The target is a DUF2513 domain-containing protein from Croceicoccus marinus.

Target sequence: MTRDMDTVRSLLLAIAGRSSDQAKEPFNDERFSGDELDFYMPLLSERGLIKTEMFNPLGANNIWLSVRLTWDGHDFLDTIRDDEIWRQTKEGVQKAGGFSLDLLKALAKGLVKKKIETHTGVELDL

Starting minibinder sequence: DGVHQFVYDNYVVVRDDRYPGLLVIVYKDGDNFVMYLRIDGREVETRTDDFDALIRALRETMRELGFDEQFKVMEEWLRERQ

The predicted pose of the binder on its target:
């Protein structure tokens, strides 16, 4: 399985859409297979975008007992919520020849900076 | 009450707001019925292909925890997968 930018965004959006009451509920969402969750959840946690509690039944997909976005996860997701920013970010990453979360974050941040500067006329140092 | 039970095709989970370190999971692993219990970092697992033995262990555990209603849901879930 290879990393897909749209799957990352969709998963973060799904996690963000959970209420505080749902934070205690295992993550179970028909849009994502168990294999997808087993691939993406550890990667997103490693990069500090989510925190999760997991149980591994032998011979089966993990159970994601709880999941939430971190502060950094919320900040990142907020930069890519805009469909136009997301489209441009993906285009830039694809032209660079592959998925890199660091590149994705950097491009999204740069595009948001440019949009603010265009609207306000104020140069930002981000 | 602060007891939460979540039922899915492949497992059932019980949690309790009063005891954040408490977790009960039932699932099936091939021909085996599994009950997993975590209490403040201590783990206990019952794994058997004997449905009646698993149900006896689950009933005793859930009764001791005060989860009689949740036991009934778990028993039916396991029976459907027997």
């Amino acid at each position: 399985m290879t990393r897909d930018m749209d799957t990352v965004r969709s998963l973060l959006l799904a996690i963000a859409g959970r209420s505080s009451d749902q934070a205690k509920e295992p993550f179970n969402d028909e849009r994502f297979s168990g294999d997808e969750l087993d691939f993406y959840m550890p990667l997103l946690s490693e990069r500090g975008l989510i925190k999760t509690e997991m149980f591994n039944p032998l011979g089966a997909n993990n159970i994601w007992l709880s999941v939430r976005l971190t502060w950094d996860g919320h900040d990142f997701l907020d930069t890519i919520r805009d469909d136009e920013i997301w489209r441009q970010t993906k285009e830039g990453v694809q032209k660079a020849g592959g998925f890199s979360l660091d590149l994705l974050k950097a491009l999204a941040k740069g595009l948001v900076k440019k949009k603010i500067e265009t609207h306000t006329g104020v140069e930002l140092d981000l | 009450d602060g007891v939460h039970q979540f039922v899915y095709d492949n497992y059932v989970v019980v949690r309790d707001d009063r005891y954040p370190g408490l977790l009960v999971i039932v699932y099936k692993d091939g021909d085996n019925f599994v009950m997993y219990l975590r209490i403040d970092g201590r783990e206990v697992e019952t794994r058997t292909d004997d449905f009646d033995a698993l149900i006896r262990a689950l009933r005793e555990t859930m009764r001791e925890l005060g989860f009689d209603e949740q036991f009934k849901v778990m028993e039916e879930w396991l029976r459907e997968r027997q």

Every structure and effect on binding described here is a model's prediction, presumably a reasonable guess but never a measurement.

The first design makes the substitution D29F on the binder's third strand, where Asp29 only grazes the target's Leu58. Predicted affinity increases, and this becomes the running best. Phe29 rests against Leu58 and Gly59, while the binder gains hydrogen bonds from Tyr8 to target Asn28 and from Tyr27 to the Leu58 backbone. A nonpolar side chain probably suits this uncharged target loop better than a carboxylate, which is costly to strip of water.

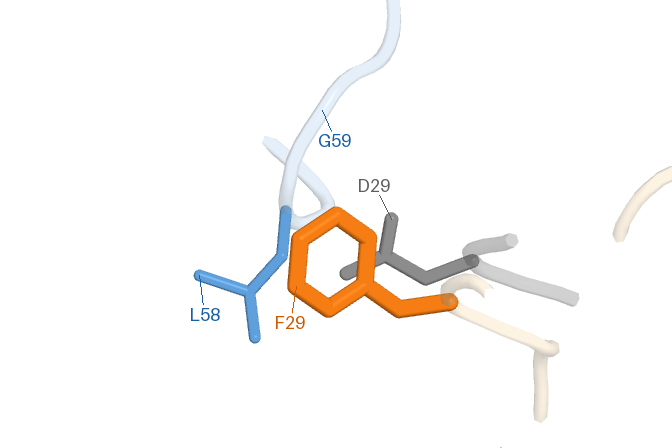
D29F beside target Leu58 and Gly59, with the old side chain gray, the new one orange and target residues blue. The close-ups each come from a single predicted structure, whose polar contacts are dashed; a bond that most other predictions lack is treated as absent in the text.

D17L/F29M changes both the loop residue Asp17, which forms a salt bridge with target Lys24, and the newly introduced Phe29. The design ranks lower and is set aside. Met29 lies against target Pro57, Leu58 and Gly59, but Leu17 hardly reaches Lys24. The recently gained hydrogen bonds disappear, as does the one from binder Tyr8 to target Glu25. These polar losses may matter, though neither substitution can be blamed individually.

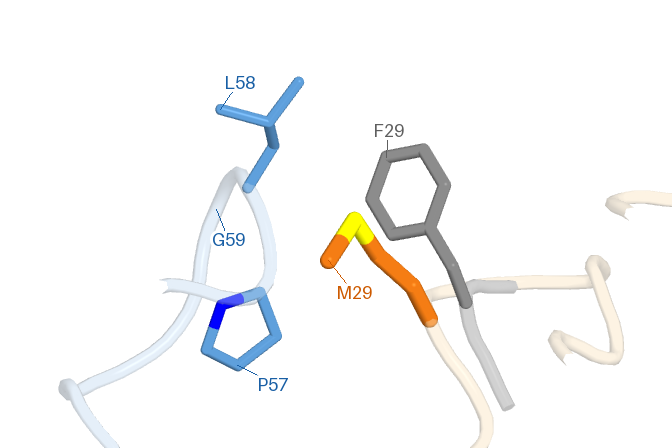
F29M with target Pro57, Leu58 and Gly59.

F6W enlarges a ring on the binder's first strand that lies against target Lys24, Glu25 and Pro26. Predicted affinity is essentially unchanged, so the running best keeps Phe6. Trp6 covers the same residues, and binder Tyr8 loses its hydrogen bond to target Asn28. This stretch of target loop seems to accept either aromatic ring.

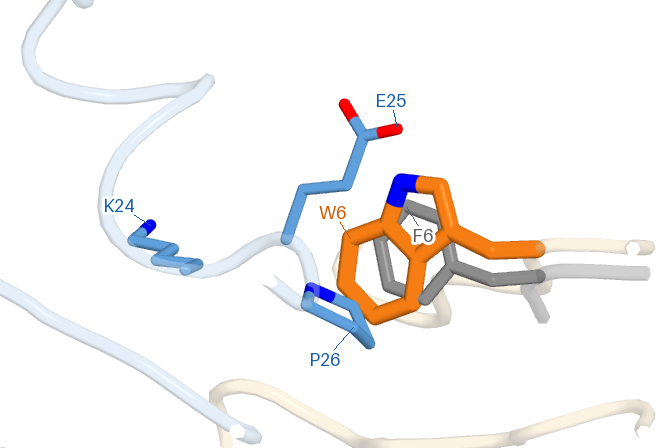
F6W with target Lys24, Glu25 and Pro26.

On the fourth strand, Y36W replaces a tyrosine that sits against the target's Phe55. The result is expected to be a weaker binder and is not kept. Trp36 still meets Phe55; binder Arg15 gains a hydrogen bond to the target's Leu65 backbone, and the Tyr8 bond to Asn28 is lost. The bulkier indole may fit less comfortably here, but the contacts offer no clear explanation.

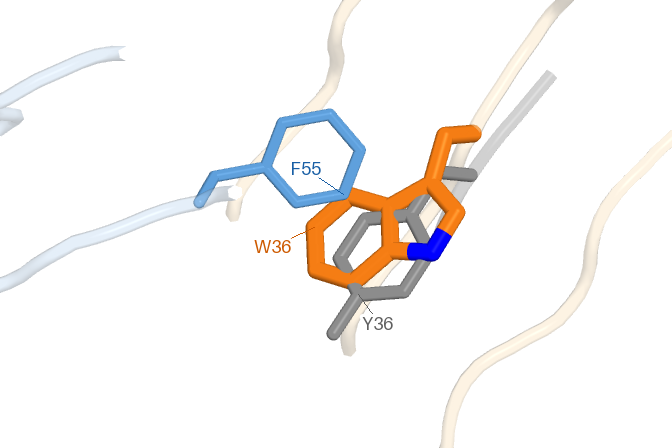
Y36W with target Phe55.

Y11L/Y27V exchanges two binder tyrosines for aliphatic residues. Tyr11, on the second strand, touches target Ile63, while Tyr27, on the third, lies against Phe55, Pro57 and Leu58 and hydrogen-bonds to the Leu58 backbone. The pair is predicted to be severely damaging. The model can no longer place the binder reliably, so there are no new contacts to read. Smaller side chains plausibly leave these hydrophobic patches poorly covered, although their separate effects are unknown.

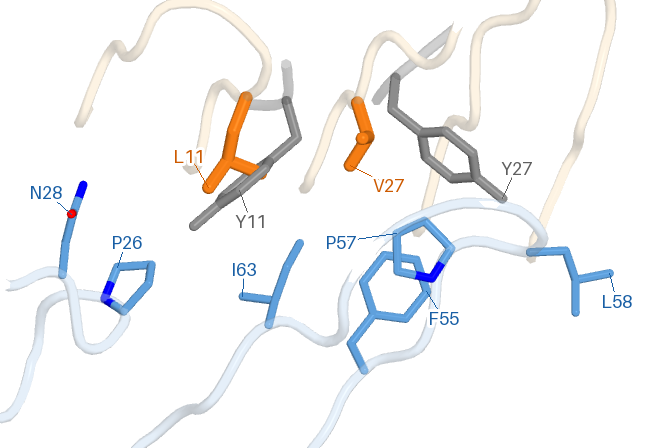
Y11L/Y27V with target Pro26, Asn28, Phe55, Pro57, Leu58 and Ile63.

Next comes R15Y, at a second-strand arginine that forms a salt bridge with target Glu53. By the model, this design is far less likely to bind, and its position on the target becomes uncertain. Tyrosine cannot supply the positive charge, which suggests that pairing with Glu53 helps to anchor the binder.

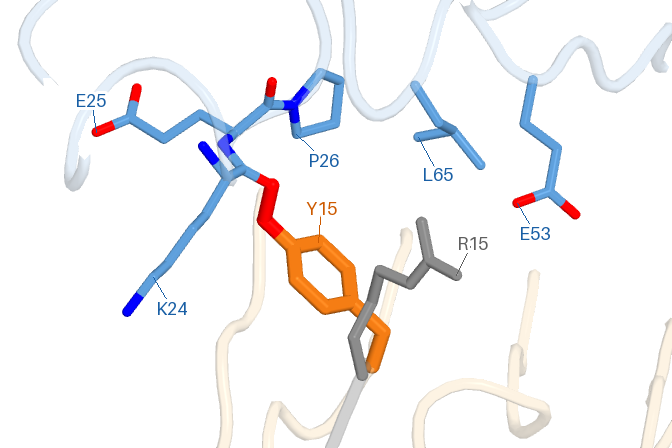
R15Y with target Lys24, Glu25, Pro26, Glu53 and Leu65.

Y27R changes only the tyrosine that spans the target's Phe55, Pro57 and Leu58. Predicted affinity decreases sharply, and no dependable binding arrangement emerges. Arginine is long and can donate hydrogen bonds, but its flexible, charged side chain is probably a poor replacement for a flat ring on this nonpolar surface.

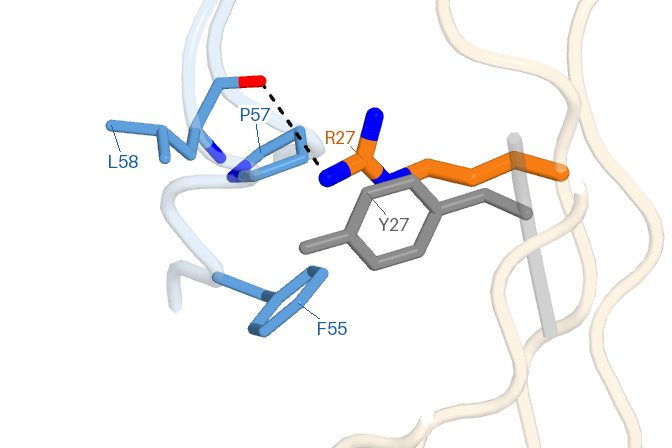
Y27R with target Phe55, Pro57 and Leu58.

Y36K/R47E alters the binder's Tyr36, next to target Phe55, and its fifth-strand Arg47, which leans on Leu58 in the running best. The design ranks far lower, with no trustworthy placement on the target. Lysine removes an aromatic partner for Phe55, and glutamate puts a shorter, oppositely charged side chain near Leu58. Either could be responsible.

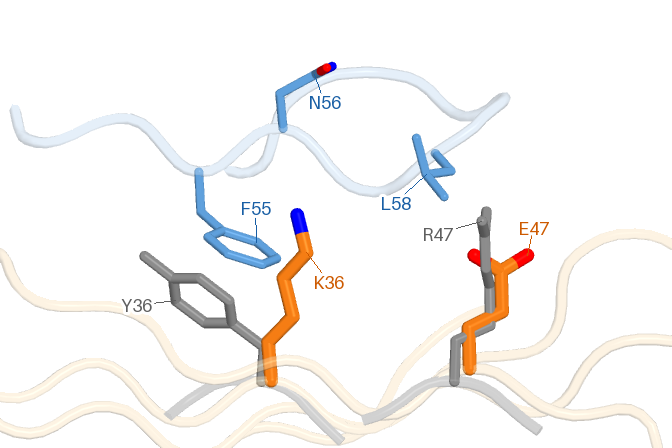
Y36K/R47E with target Phe55, Asn56 and Leu58.

Y27F/R38L removes the hydroxyl from Tyr27, which contacts target Phe55, Pro57 and Leu58, and replaces fourth-strand Arg38, another salt-bridge partner of target Glu53. A much weaker binder is expected, and the model does not settle on a convincing complex. Losing a charge beside Glu53 would echo R15Y, but Phe27 also gives up the side chain's ability to hydrogen-bond, so the cause remains unresolved.

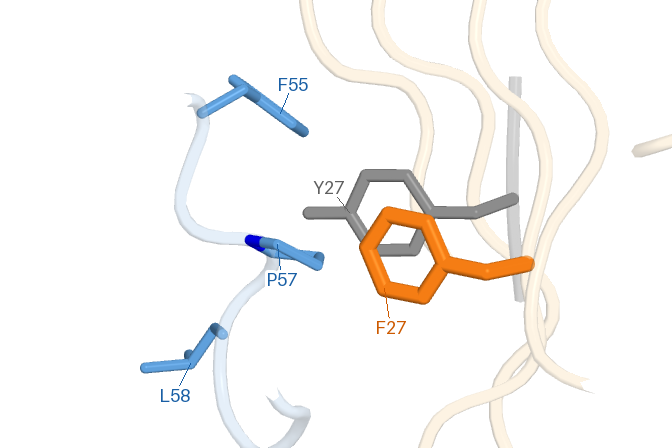
Y27F with target Phe55, Pro57 and Leu58.

H4E places an acid on the first strand, where His4 rests against the target's Lys24. It is predicted to be strongly damaging. Despite their opposite charges, Glu4 makes only glancing contact with Lys24. Binder Arg15 gains a hydrogen bond to the target's Leu65 backbone, and Tyr8 loses its bond to Asn28. These shifts hardly explain so large a decline, but they show that a nearby lysine does not guarantee a salt bridge.

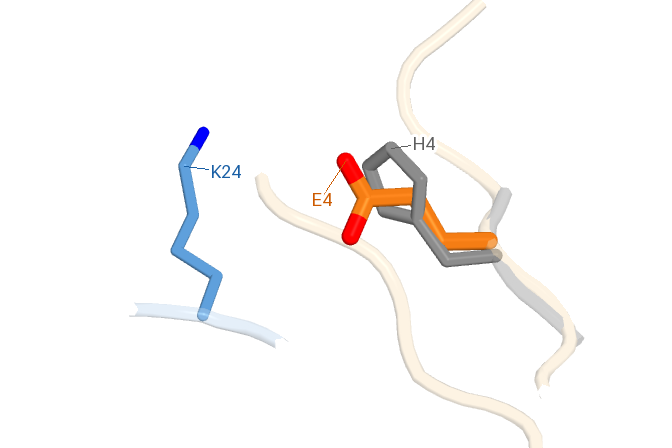
H4E with target Lys24.

D17F puts an aromatic ring in place of the loop aspartate paired with target Lys24. The substitution is predicted to be tolerated, with no clear gain, and Asp17 stays. Phe17 lies against the lysine, while binder Tyr8 loses its hydrogen bond to target Glu25. Lysine has a hydrocarbon stem as well as a charged tip, so nonpolar contact may compensate for the missing salt bridge.

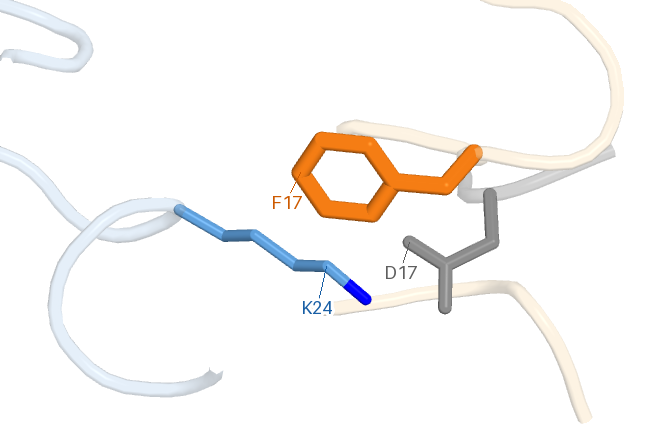
D17F with target Lys24.

In E45V, the substitution falls on a fifth-strand glutamate that just brushes target Leu58. This design is much less likely to bind, by the model. Val45 makes no lasting contact with the target. The binder also loses the Arg47 contact with Leu58 and the hydrogen bonds from Tyr8 to Asn28 and from Tyr27 to the Leu58 backbone. Glu45 might help to position neighboring binder side chains, but its own slight contact cannot account for the result.

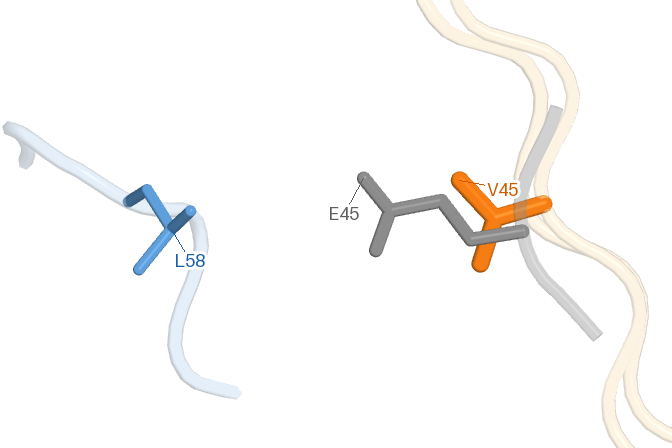
E45V with target Leu58.

F29V shrinks the binder side chain lying against target Leu58 and Gly59. Predicted affinity increases, making this the new running best. Val29 touches only Gly59, and the contacts that Tyr8, Tyr27 and Arg47 lost with E45V vanish here too, so those losses alone cannot explain either outcome. Valine keeps the position nonpolar, and its branched side chain favors β-strands, which may matter more than contact area.

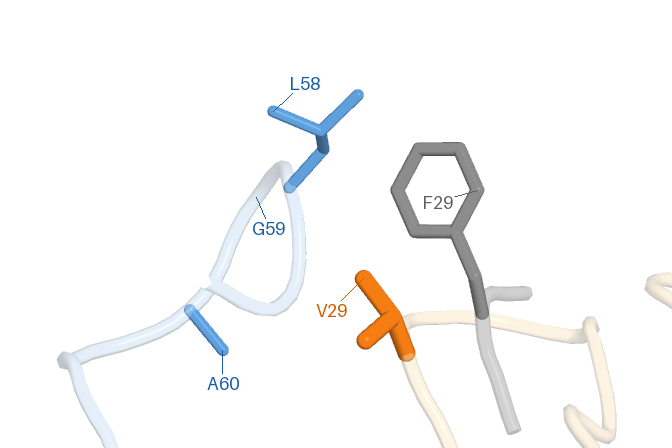
F29V with target Leu58, Gly59 and Ala60.

Y8R changes a first-strand tyrosine that hydrogen-bonds to target Glu25 and rests on Pro26 and Asn28. The design ranks about level with the running best, which retains Tyr8. Arg8 forms a salt bridge with Glu25, hydrogen-bonds to the Pro26 backbone and still touches Asn28, while binder Tyr11 loses a hydrogen bond to Asn28. Both side chains offer reach and a hydrogen-bond donor, which may be all this polar site needs.

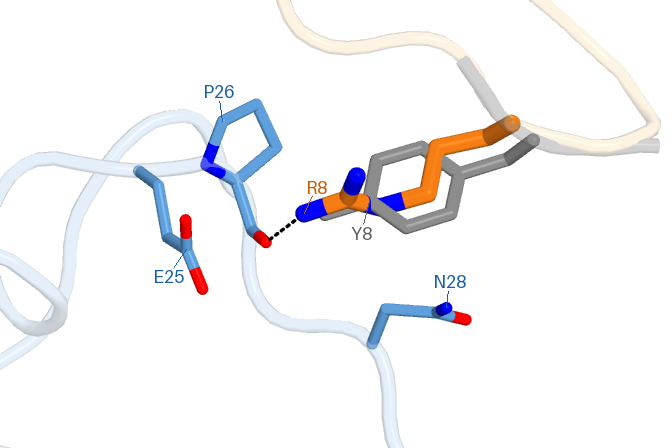
Y8R with target Glu25, Pro26 and Asn28.

With F6E, a carboxylate replaces the binder ring that now covers target Glu25 and Pro26. Predicted affinity falls steeply, and the model cannot say with confidence where the binder sits. Glutamate probably does double harm, removing the flat surface against the proline and bringing negative charge close to Glu25.

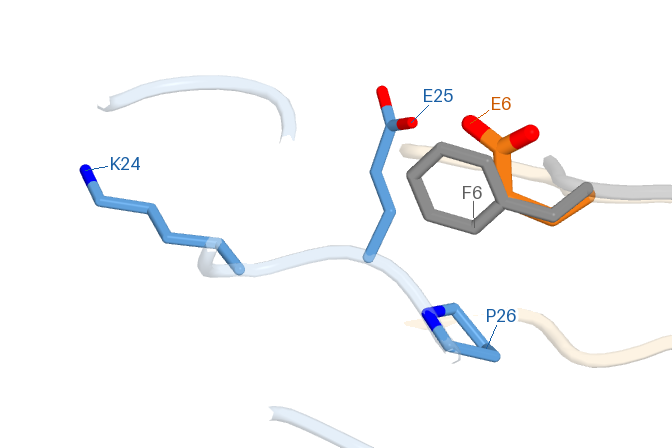
F6E with target Lys24, Glu25 and Pro26.

Y11M replaces a tyrosine that, in the running best, contacts target Pro26 and Ile63 and hydrogen-bonds to Asn28. The design is expected to be a far weaker binder, and its docking is too uncertain to interpret. Methionine is hydrophobic but lacks both the rigid ring and the hydroxyl. As the earlier Y11L/Y27V pair also hinted, hydrophobicity alone seems insufficient here.

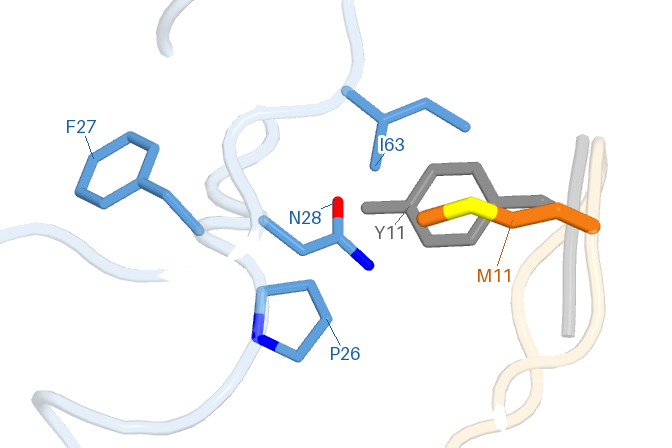
Y11M with target Pro26, Phe27, Asn28 and Ile63.

F6W/I39R combines a larger ring over target Glu25 and Pro26 with a change at fourth-strand Ile39, which has no persistent target contact. The pair is predicted to be advantageous and becomes the running best. Trp6 reaches Lys24 as well as Glu25 and Pro26, while Arg39 makes no regular contact with the target. Binder Arg15 gains a hydrogen bond to the Lys24 backbone, and Val13 loses contact with target Leu65. F6W alone made no clear difference when position 29 was phenylalanine, so the gain could come from an indirect effect of Arg39, from Trp6 in its new setting, or from both.

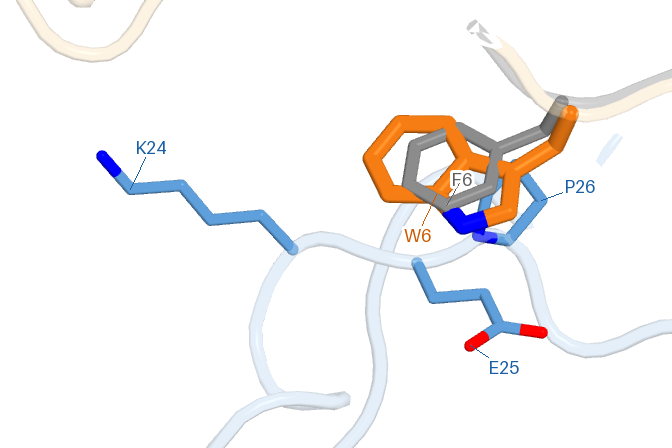
F6W with target Lys24, Glu25 and Pro26.

D49S changes a binder loop residue that has no sustained contact with the target. Predicted affinity holds about steady, and the substitution is not carried forward. Ser49 does not engage the target either, which probably explains why removing the charge matters so little.

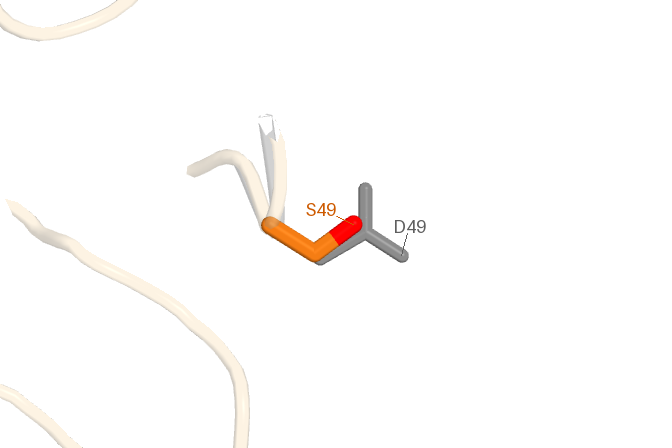
D49S, with no target residue near enough to be drawn.

The best design overall is the one from F6W/I39R, which carries F6W/D29V/I39R relative to the start. It ranks far higher than the starting design, and the model is confident in its interface.

Final sequence: DGVHQWVYDNYVVVRDDRYPGLLVIVYKVGDNFVMYLRRDGREVETRTDDFDALIRALRETMRELGFDEQFKVMEEWLRERQ

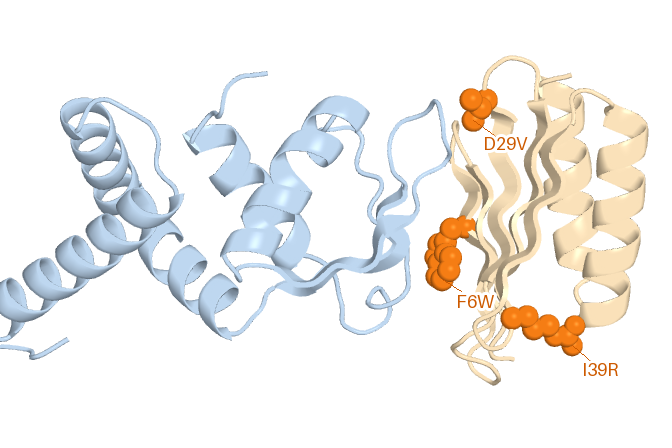
The final complex, with the target pale blue, the binder pale orange and side chains that differ from the start as orange spheres.

For this target, the predictions favor a β-sheet face that combines aromatic side chains with well-placed positive charge. Against the target's Lys24 to Asn28 loop, the binder does best with phenylalanine or tryptophan at position 6 and tyrosine at 11, which also reaches Ile63. Position 8 accepts tyrosine or arginine as a donor to Glu25, and position 17 accepts aspartate or phenylalanine beside Lys24.

Around the target's Phe55 and Pro57, the model prefers binder Tyr27 and Tyr36, with valine the best residue tried at 29, next to Gly59. Binder Val13, Leu23 and Ile25 add nonpolar contacts, but were never varied. Target Glu53 pairs with binder Arg15 and Arg38, and the evidence is firmer for Arg15, which was changed alone.

The predictions argue against glutamate at binder positions 4 and 6, methionine at 11, tyrosine at 15, arginine at 27 and tryptophan at 36. They also favor keeping Glu45 despite its slight contact, a reminder that a residue can matter to predicted binding while scarcely meeting the target.